Nanobody variants against a Mitsuokella STAS domain-containing protein

The target was the STAS domain-containing protein from Mitsuokella: MKYVFISDDTATVAVDGRYDLVRNVEVTKEIQDALGQGCRRIHIDLSKTTYIDSSVEWSWIRMYRRVGDTNFRLSGASGMVLDALRTAKFDKWIR

The starting nanobody, numbered sequentially along the chain rather than by an antibody scheme, was: QVKLQQSGGGLVQPGGSLRLSCAASESLSSFVLVGWYRQAPGNQRELVATIESDGRIYYADSVKGRFTISRDNAKNTVYLQMNNLEPGDTAVYYCNLVRKSDEFFFEQYWGQGTQVTVSS

Predicted starting complex, target first:
């Protein structure tokens, strides 16, 4: 897996730089594989991410719905990415 | 089921040109991303070029200035014009069409692959 790292039952996403539609297609494929392996938690680590687009936010809603609210979290957002999260009301999952 | 039919590959000399085509059985407007990948023997598949539904285009650094991706929505066809071909461009080329899934993230559709060989 290029973007997803599995530890215990958690699939952690880390995208360095632009987390755009092209990367998101691969990330979501890797998340599907991780869930198929028995992962029950998703963590999106945005500490190295400098850009996100609406396709990523769309996919996070589907991830959240798949694993449940307590099993989905974001971390590490800063700058323009943090502003985008606040505009989209995703800041409730920063934990 | 979306079906993709590729054509246009072959054997060329260095410096030559080829145009790849990928005809879809559905309207291209139903896809958020259309593009081309390639895979040489012993290597991982690599992204070559994409067009997003909003018209945004991406090229891999290795093909910028030599390759041009385009689409014809009336013919439901994606093209890859490959100019100034080099031996390093030798690979099987796959077209890829992506759309959103109702219950999952994305559905991907792959062409059958087209061999491109640039003889040294």
């Amino acid at each position: 897996m290029k973007y997803v790292f599995i530890s215990d039952d958690t699939a952690t996403v880390a995208v360095d730089g632009r987390y755009d539609l092209v990367r998101n297609v691969e990330v979501t494929k890797e998340i599907q594989d991780a869930l198929g392996q028995g992962c029950r938690r998703i963590h999106i680590d945005l500490s190295k991410t400098t850009y996100i687009d609406s396709s990523v936010e769309w996919s996070w809603i589907r991830m959240y719905r798949r694993v449940g609210d307590t099993n989905f979290r974001l971390s590490g957002a800063s700058g323009m990415v943090l502003d985008a999260l606040r505009t989209a009301k995703f800041d409730k999952w920063i934990r | 089921q979306v079906k993709l039919q590729q054509s246009g590959g072959g054997l060329v000399q260095p410096g030559g040109s080829l145009r790849l085509s990928c005809a879809a059985s559905e309207s291209l407007s139903s896809f958020v991303l259309v593009g081309w990948y390639r895979q040489a023997p012993g290597n991982q598949r690599e992204l070559v070029a994409t067009i997003e539904s909003d018209g945004r285009i991406y090229y891999a650094d290795s093909v910028k200035g030599r390759f041009t991706i385009s689409r014809d929505n009336a013919k439901n066809t994606v093209y890859l014009q490959m100019n100034n071909l080099e031996p390093g461009d030798t690979a099987v080329y796959y077209c890829n069409l992506v759309r959103k899934s109702d219950e999952f993230f994305f559905e991907q559709y792959w062409g059958q692959g087209t061999q491109v060989t640039v003889s040294s």

All structures and binding effects here were computed, and experiments would be needed to confirm them.

The first variant carried E52→S in the binder's CDR2. My read of the prediction was no real difference in affinity. The glutamate had rested against target L21, close to the like charge of target D53. Serine removed that charge but only grazed L21, while binder F105 picked up target R66. Relief of repulsion may have been offset by lost packing. E52 stayed.

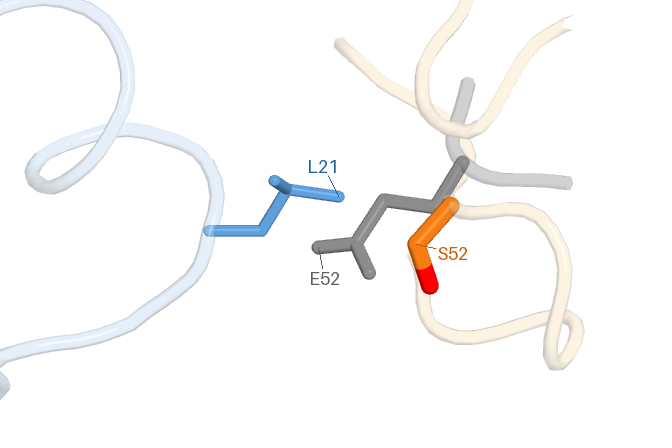
E52→S beside target L21, with the old side chain in gray, the new one in orange and target residues in blue. Each close-up shows one of several predicted models, with close polar atoms joined by dashes; the text follows the consensus of the predictions, so the two can differ.

In the S101→Y variant, changed in CDR3, predicted recognition of the target was far poorer than in the best design so far. The serine had made a backbone hydrogen bond to target R62, whereas tyrosine held no lasting contact. The binder shifted on the target, and its F105 lost target S59. A backbone bond needs no particular side chain, so the bulky ring probably disturbed how the loop sat. S101 was kept.

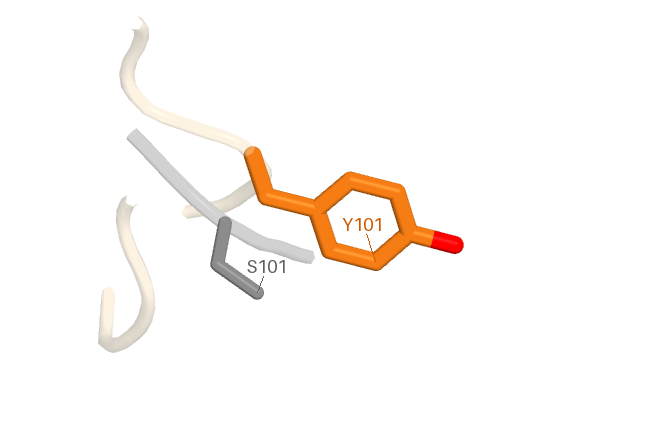
S101→Y, with the old binder superimposed on the new pose and no target residue near enough to draw.

Next came R56→G in CDR2, set against the best design so far: the variant was predicted to bind tighter. The arginine had only brushed target Y51, and glycine made no stable contact. The gains appeared in CDR3, where binder D102 formed a salt bridge with target R62 and a backbone hydrogen bond to target R66, and binder F105 also reached R66. The local contacts did not explain this distant effect. G56 was carried forward.

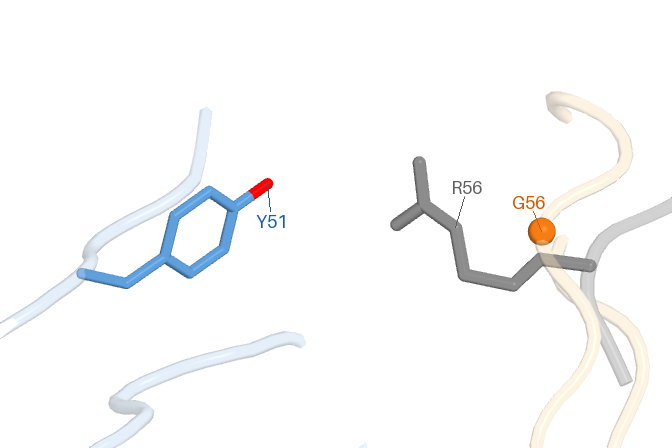
R56→G with target Y51.

Following F105→I in CDR3, computed binding to the target was greatly reduced. The phenylalanine had lain among target T28, I31, R62, M63 and R66, a patch where nonpolar side chains meet the aliphatic stems of arginines. With isoleucine, the binder could not be placed reliably. Hydrophobicity alone seemed insufficient, perhaps because a short, branched side chain cannot cover the same surface as a flat ring. F105 stayed.

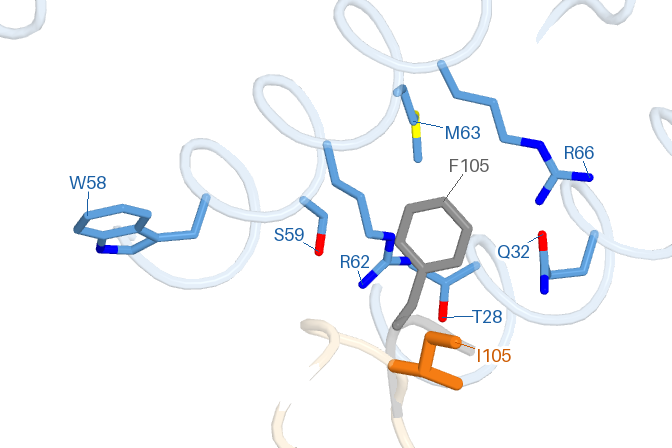
F105→I among target T28, Q32, W58, S59, R62, M63 and R66.

My read on E103→D, also in CDR3, was that predicted affinity hardly moved. The glutamate's backbone hydrogen bond to target R66 gave way to a salt bridge from the shorter aspartate. Binder F104 settled against target T28, I31 and Q32, but binder D102 lost its bonds to target R62 and R66, and binder F105 let go of I31. The loop seemed to trade one set of contacts for another of similar worth. The substitution was not adopted here.

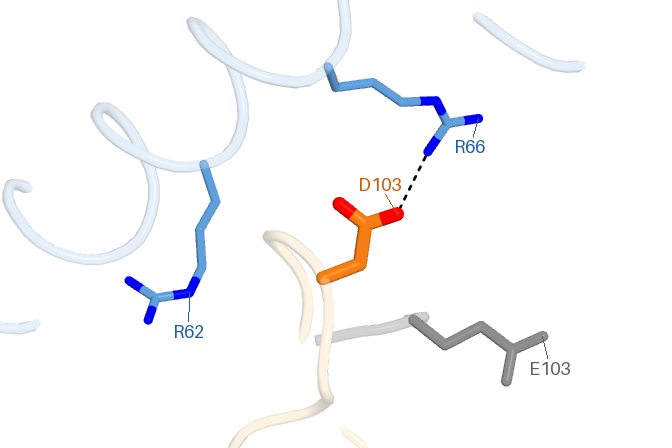
E103→D with target R62 and R66.

In the F106→L variant, modelled recognition fell far below that of the best design so far. This CDR3 phenylalanine had spanned target L21, N24, V25, T28 and W58, linking the aliphatic residues of one helix to the tryptophan of another. Leucine left no trustworthy binding arrangement. It preserved the nonpolar character, so the ring's size and shape were probably what mattered. F106 was retained.

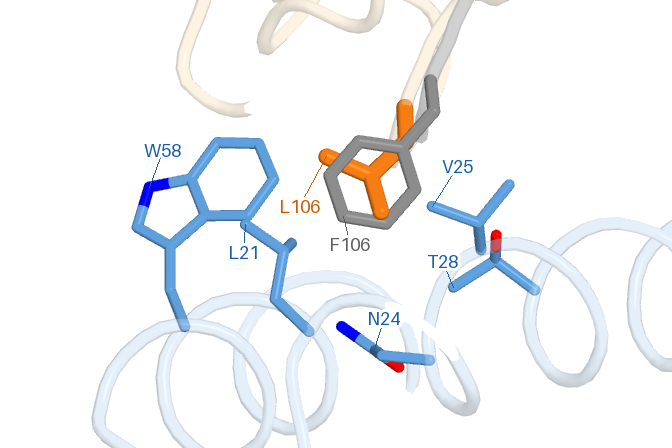
F106→L with target L21, N24, V25, T28 and W58.

One variant combined K100→W, E103→Q, F105→Y and F106→I, all in CDR3. Against the best design so far, it was predicted to bind much more weakly. Binder K100 had leaned on target W58, binder E103 had bonded to target R66, and the two phenylalanines had supplied broad nonpolar contact. No dependable complex emerged. Losing the ring at 106 was a plausible cause, given the leucine result, but the substitutions could not be separated, and none was kept.

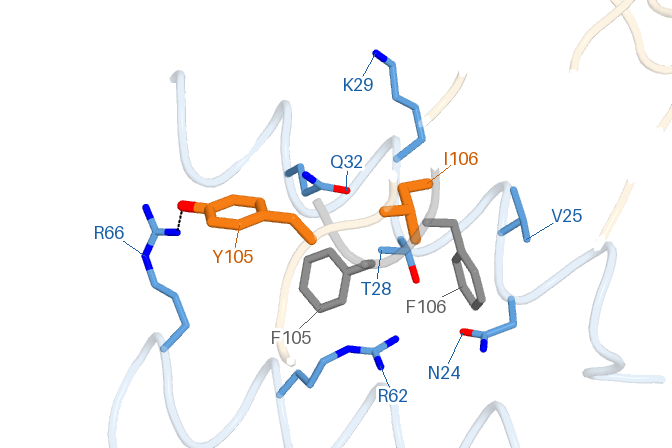
F105→Y and F106→I with target N24, V25, T28, K29, Q32, R62 and R66.

Following V98→L, S101→R, F105→V and F106→Y together in CDR3, expected binding was sharply reduced. Binder V98 had sat against target V25, and binder S101 had skimmed target W58. The variant's position on the target was uncertain, so its new contacts could not be read. Valine at 105 resembled the earlier isoleucine, and arginine added positive charge to a loop facing target R62 and R66. Either might have contributed, and the set was dropped.

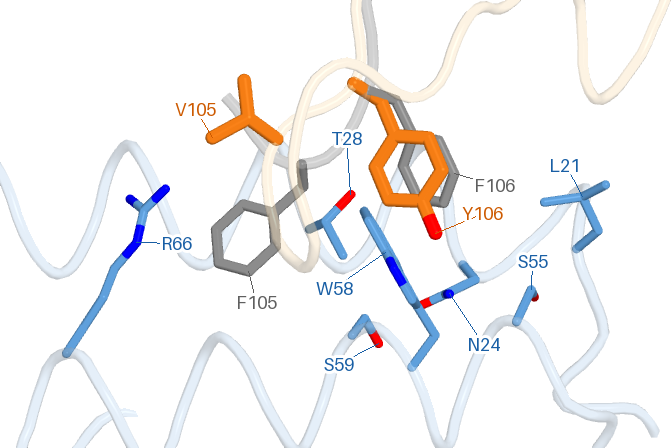
F105→V and F106→Y, overlaid on the earlier design's pose, with target L21, N24, T28, S55, W58, S59 and R66.

For F105→H, my read of the prediction was a large loss in affinity. The phenylalanine's contacts with target T28, I31, R62, M63 and R66 gave way to a complex too uncertain to interpret. Histidine kept a flat ring, but a smaller and more polar one, which probably suited the carbon-rich patch poorly. F105 remained.

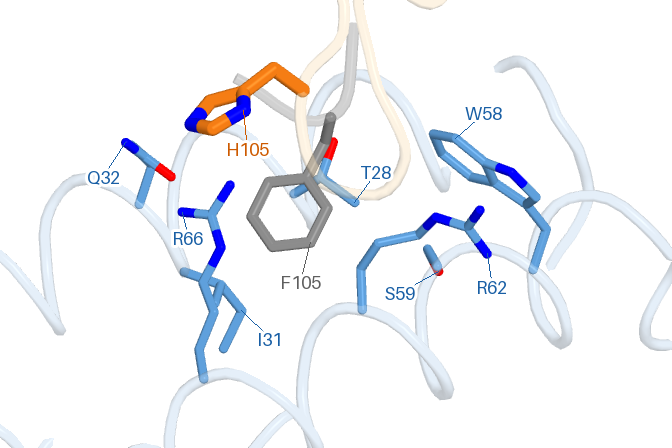
F105→H, overlaid on the earlier design's pose, with target T28, I31, Q32, W58, S59, R62 and R66.

In the F105→W variant, predicted recognition was about equal to that of the best design so far. Tryptophan lay against target T28 and Q32, giving up the phenylalanine's contacts with I31, R62, M63 and R66. Neighboring binder F104 moved onto target T28, I31 and Q32, while binder D102 and E103 lost their bonds to the target arginines. A large aromatic side chain was apparently tolerated, with the adjacent ring taking up part of the work. The best design so far was unchanged.

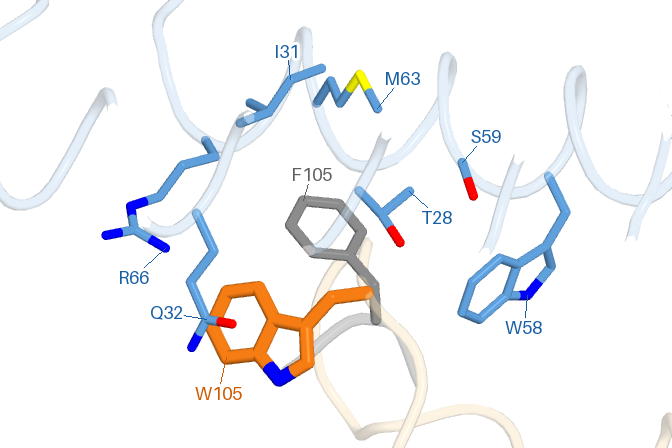
F105→W with target T28, I31, Q32, W58, S59, M63 and R66.

Then came E52→L in CDR2 versus the best design so far: the two were computed to bind about the same. Leucine maintained the contact with target L21 and removed the negative charge near target D53. Binder Y58 gained target V22, and binder F104 gained target Q32. Since neither serine nor leucine helped, the like-charge pairing was probably a minor cost. E52 stayed.

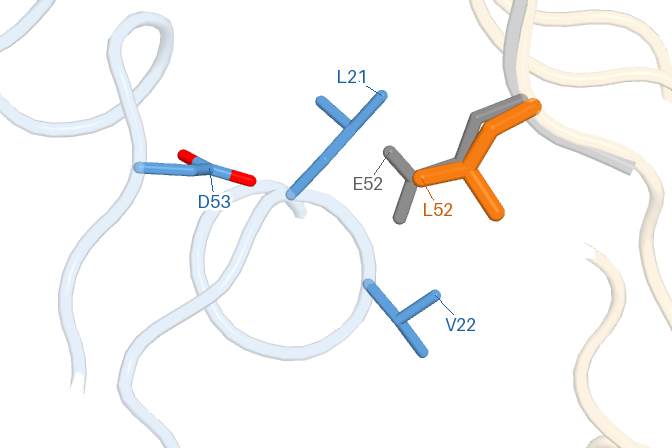
E52→L with target L21, V22 and D53.

Following T50→A and Y58→T in CDR2, combined with E103→D and F105→W in CDR3, predicted binding was enhanced. Binder position 50 touched target V22 lightly both before and after, and binder T58 now skimmed V22, where tyrosine had made no steady contact. Binder D103 formed a salt bridge with target R66, and binder W105 lay on target T28 and Q32. Binder F104 gained target T28 and I31, and the framework residue Y37 gained a hydrogen bond to target E26, although binder D102 lost its bonds to the arginines.

Each CDR3 substitution had been neutral alone. The benefit could have come from their pairing, from the smaller CDR2 side chains, or from both. All four were carried forward.

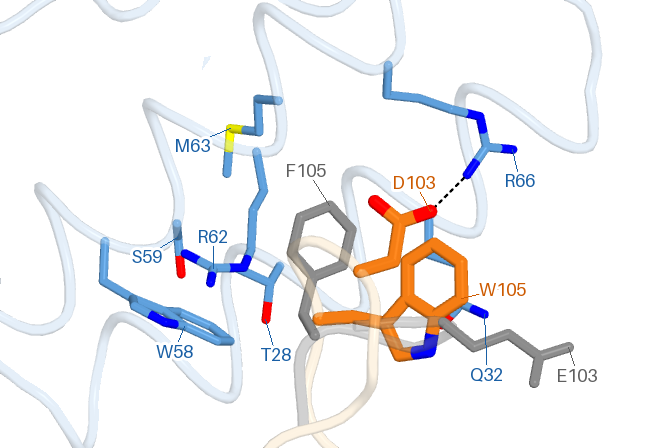
F105→W and E103→D with target T28, Q32, W58, S59, R62, M63 and R66.

Another variant joined L33→A in CDR1, E52→Y in CDR2, and S101→E and D103→T in CDR3. My read was a steep drop in predicted affinity. Binder L33 had covered target L21 and V22, with binder E52 also on L21, while binder S101 had grazed target W58 and binder D103 had paired with target R66. No reliable placement was found. Shrinking the leucine, adding bulk at 52 and removing the salt-bridging aspartate were all possible causes. None was carried forward.

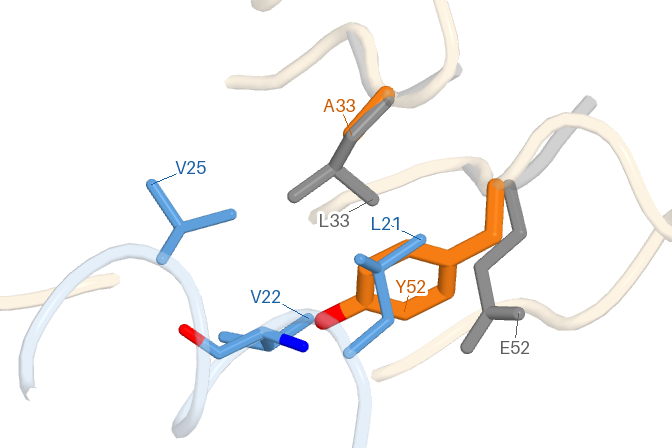
E52→Y and L33→A, overlaid on the earlier design's pose, with target L21, V22 and V25.

In the F104→L variant, computed recognition was poorer than in the best design so far. By now this CDR3 phenylalanine sat between two target helices, touching T28, I31, Q32 and L35 on one and S59, R62, M63 and R66 on the other, with a backbone hydrogen bond to S59. Leucine only grazed Q32. Binder W105 picked up target I31, but the salt bridge from binder D103 to target R66 disappeared. The ring appeared to anchor the loop, and it was kept.

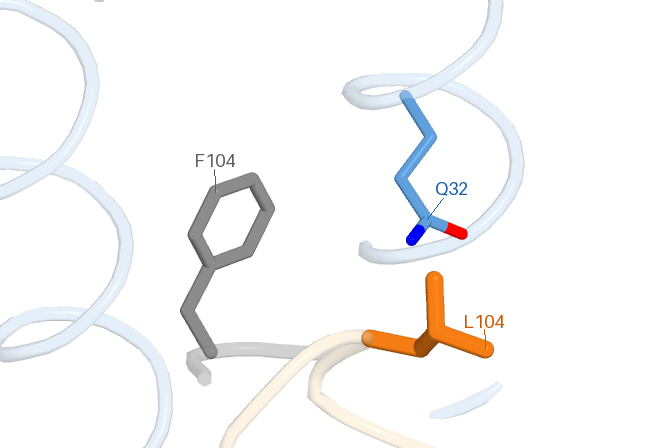
F104→L with target Q32, the old binder superimposed on the new pose.

V32→I and L33→V in CDR1 came together with D103→L and F106→W in CDR3. Compared with the best design so far, the variant was expected to bind far more weakly. The CDR1 pair had met target L21, with binder L33 also on target V22. Leucine at 103 could not form the salt bridge to target R66, and tryptophan may have been too large for the site that binder F106 occupied. With no credible complex and no substitution isolated, these remained guesses. The set was discarded.

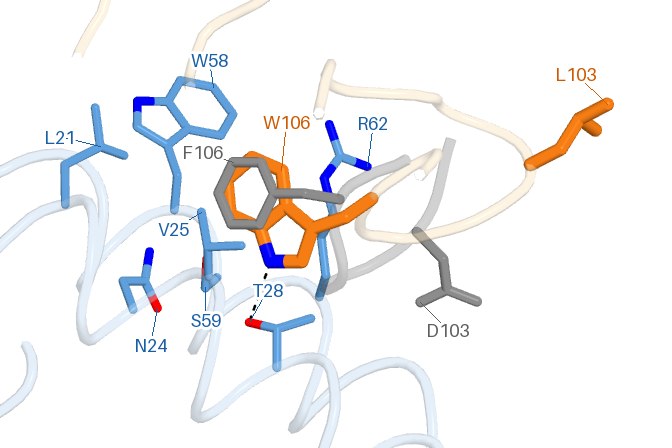
F106→W and D103→L with target L21, N24, V25, T28, W58, S59 and R62.

Following F104→I, modelled binding was reduced. Isoleucine still reached target R62 and R66, but lost the phenylalanine's contacts with target T28, I31, Q32, L35, S59 and M63, along with the backbone hydrogen bond. Together with the leucine result, this suggested that an aliphatic side chain of this size could not bridge the two helices. F104 stayed.

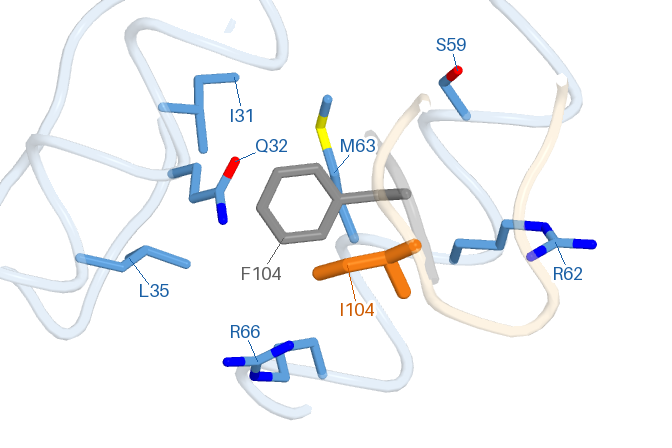
F104→I with target I31, Q32, L35, S59, R62, M63 and R66.

My read on V98→A, near the base of CDR3, was a predicted gain in affinity. Alanine touched target V25 just as valine had, and binder L33 now reached V25 too. Trimming the side chain may have let the target helix nestle closer to CDR1 without sacrificing the existing contact. A98 was carried forward.

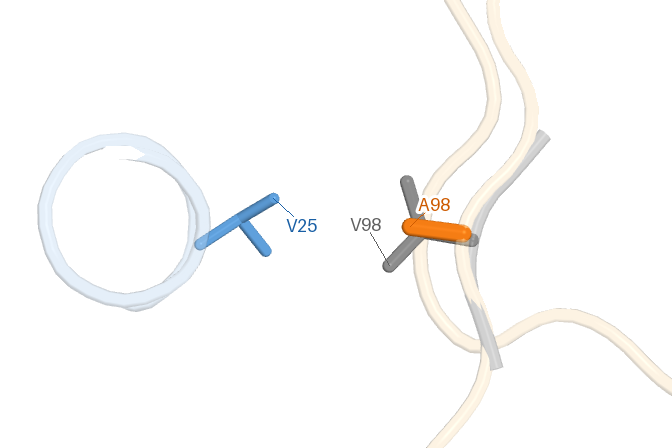
V98→A with target V25.

In the E52→W variant, predicted recognition was much poorer than in the best design so far. Where glutamate had met target L21, tryptophan spread over target D20, L21 and V22. However, binder L33 lost target V25, and binder Y37 lost its hydrogen bond to target E26. Since serine and leucine had been tolerated here, the bulky ring probably wedged the helix away from the binder, at a cost greater than its added contact. E52 was retained.

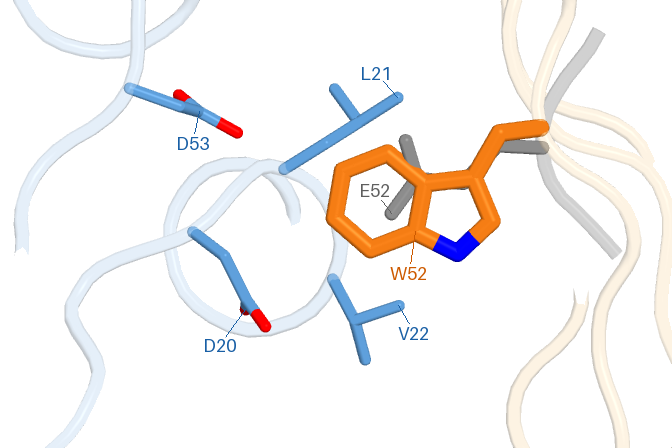
E52→W with target D20, L21, V22 and D53.

Next was W105→T versus the best design so far: the variant was predicted to bind more weakly. Threonine still touched target T28 and Q32, but the contact of binder L33 with target V25 and the bond from binder Y37 to target E26 were both lost. The small polar side chain probably buried less surface and steadied the binder less well. W105 stayed.

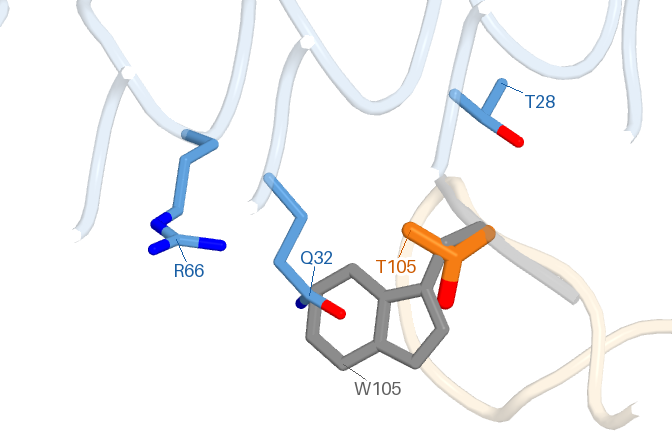
W105→T with target T28, Q32 and R66.

The best design overall was the V98→A variant, which also carried T50→A, R56→G, Y58→T, E103→D and F105→W. It had a confidently modelled interface and was predicted to bind far better than the starting nanobody. Its sequence was: QVKLQQSGGGLVQPGGSLRLSCAASESLSSFVLVGWYRQAPGNQRELVAAIESDGGITYADSVKGRFTISRDNAKNTVYLQMNNLEPGDTAVYYCNLARKSDDFWFEQYWGQGTQVTVSS

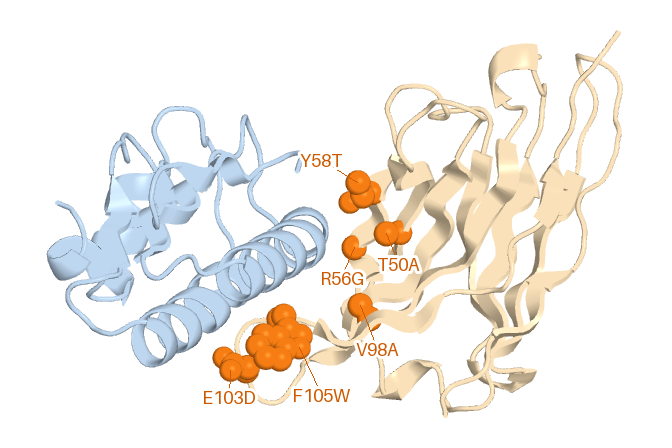
The whole final complex, with the target in pale blue, the binder in pale orange and side chains that differ from the start as orange spheres.

Taken together, the predictions favored a run of large aromatic side chains in the binder's CDR3. They favored phenylalanine at 104, bridging target T28, I31, Q32 and L35 to S59, R62 and M63, and phenylalanine at 106, covering target L21, N24, V25 and T28. Position 105 accepted phenylalanine or tryptophan. Every aliphatic replacement tried at these positions lowered predicted binding, as did histidine or threonine at 105.

Around those rings, the favored design met target L21, V22 and V25 with the binder's nonpolar V32, L33 and L47 and a small alanine at 98. Binder Q108 also lay on V25, and binder K100 on target W58. Binder D103 paired with target R66 and binder Y37 with target E26, though neither bond was shown to improve predicted binding by itself. Glycine was preferred to arginine at 56. The predictions argued against tryptophan at 52 and tyrosine at 101, and gave no reward for simply removing the negative charge near target D53.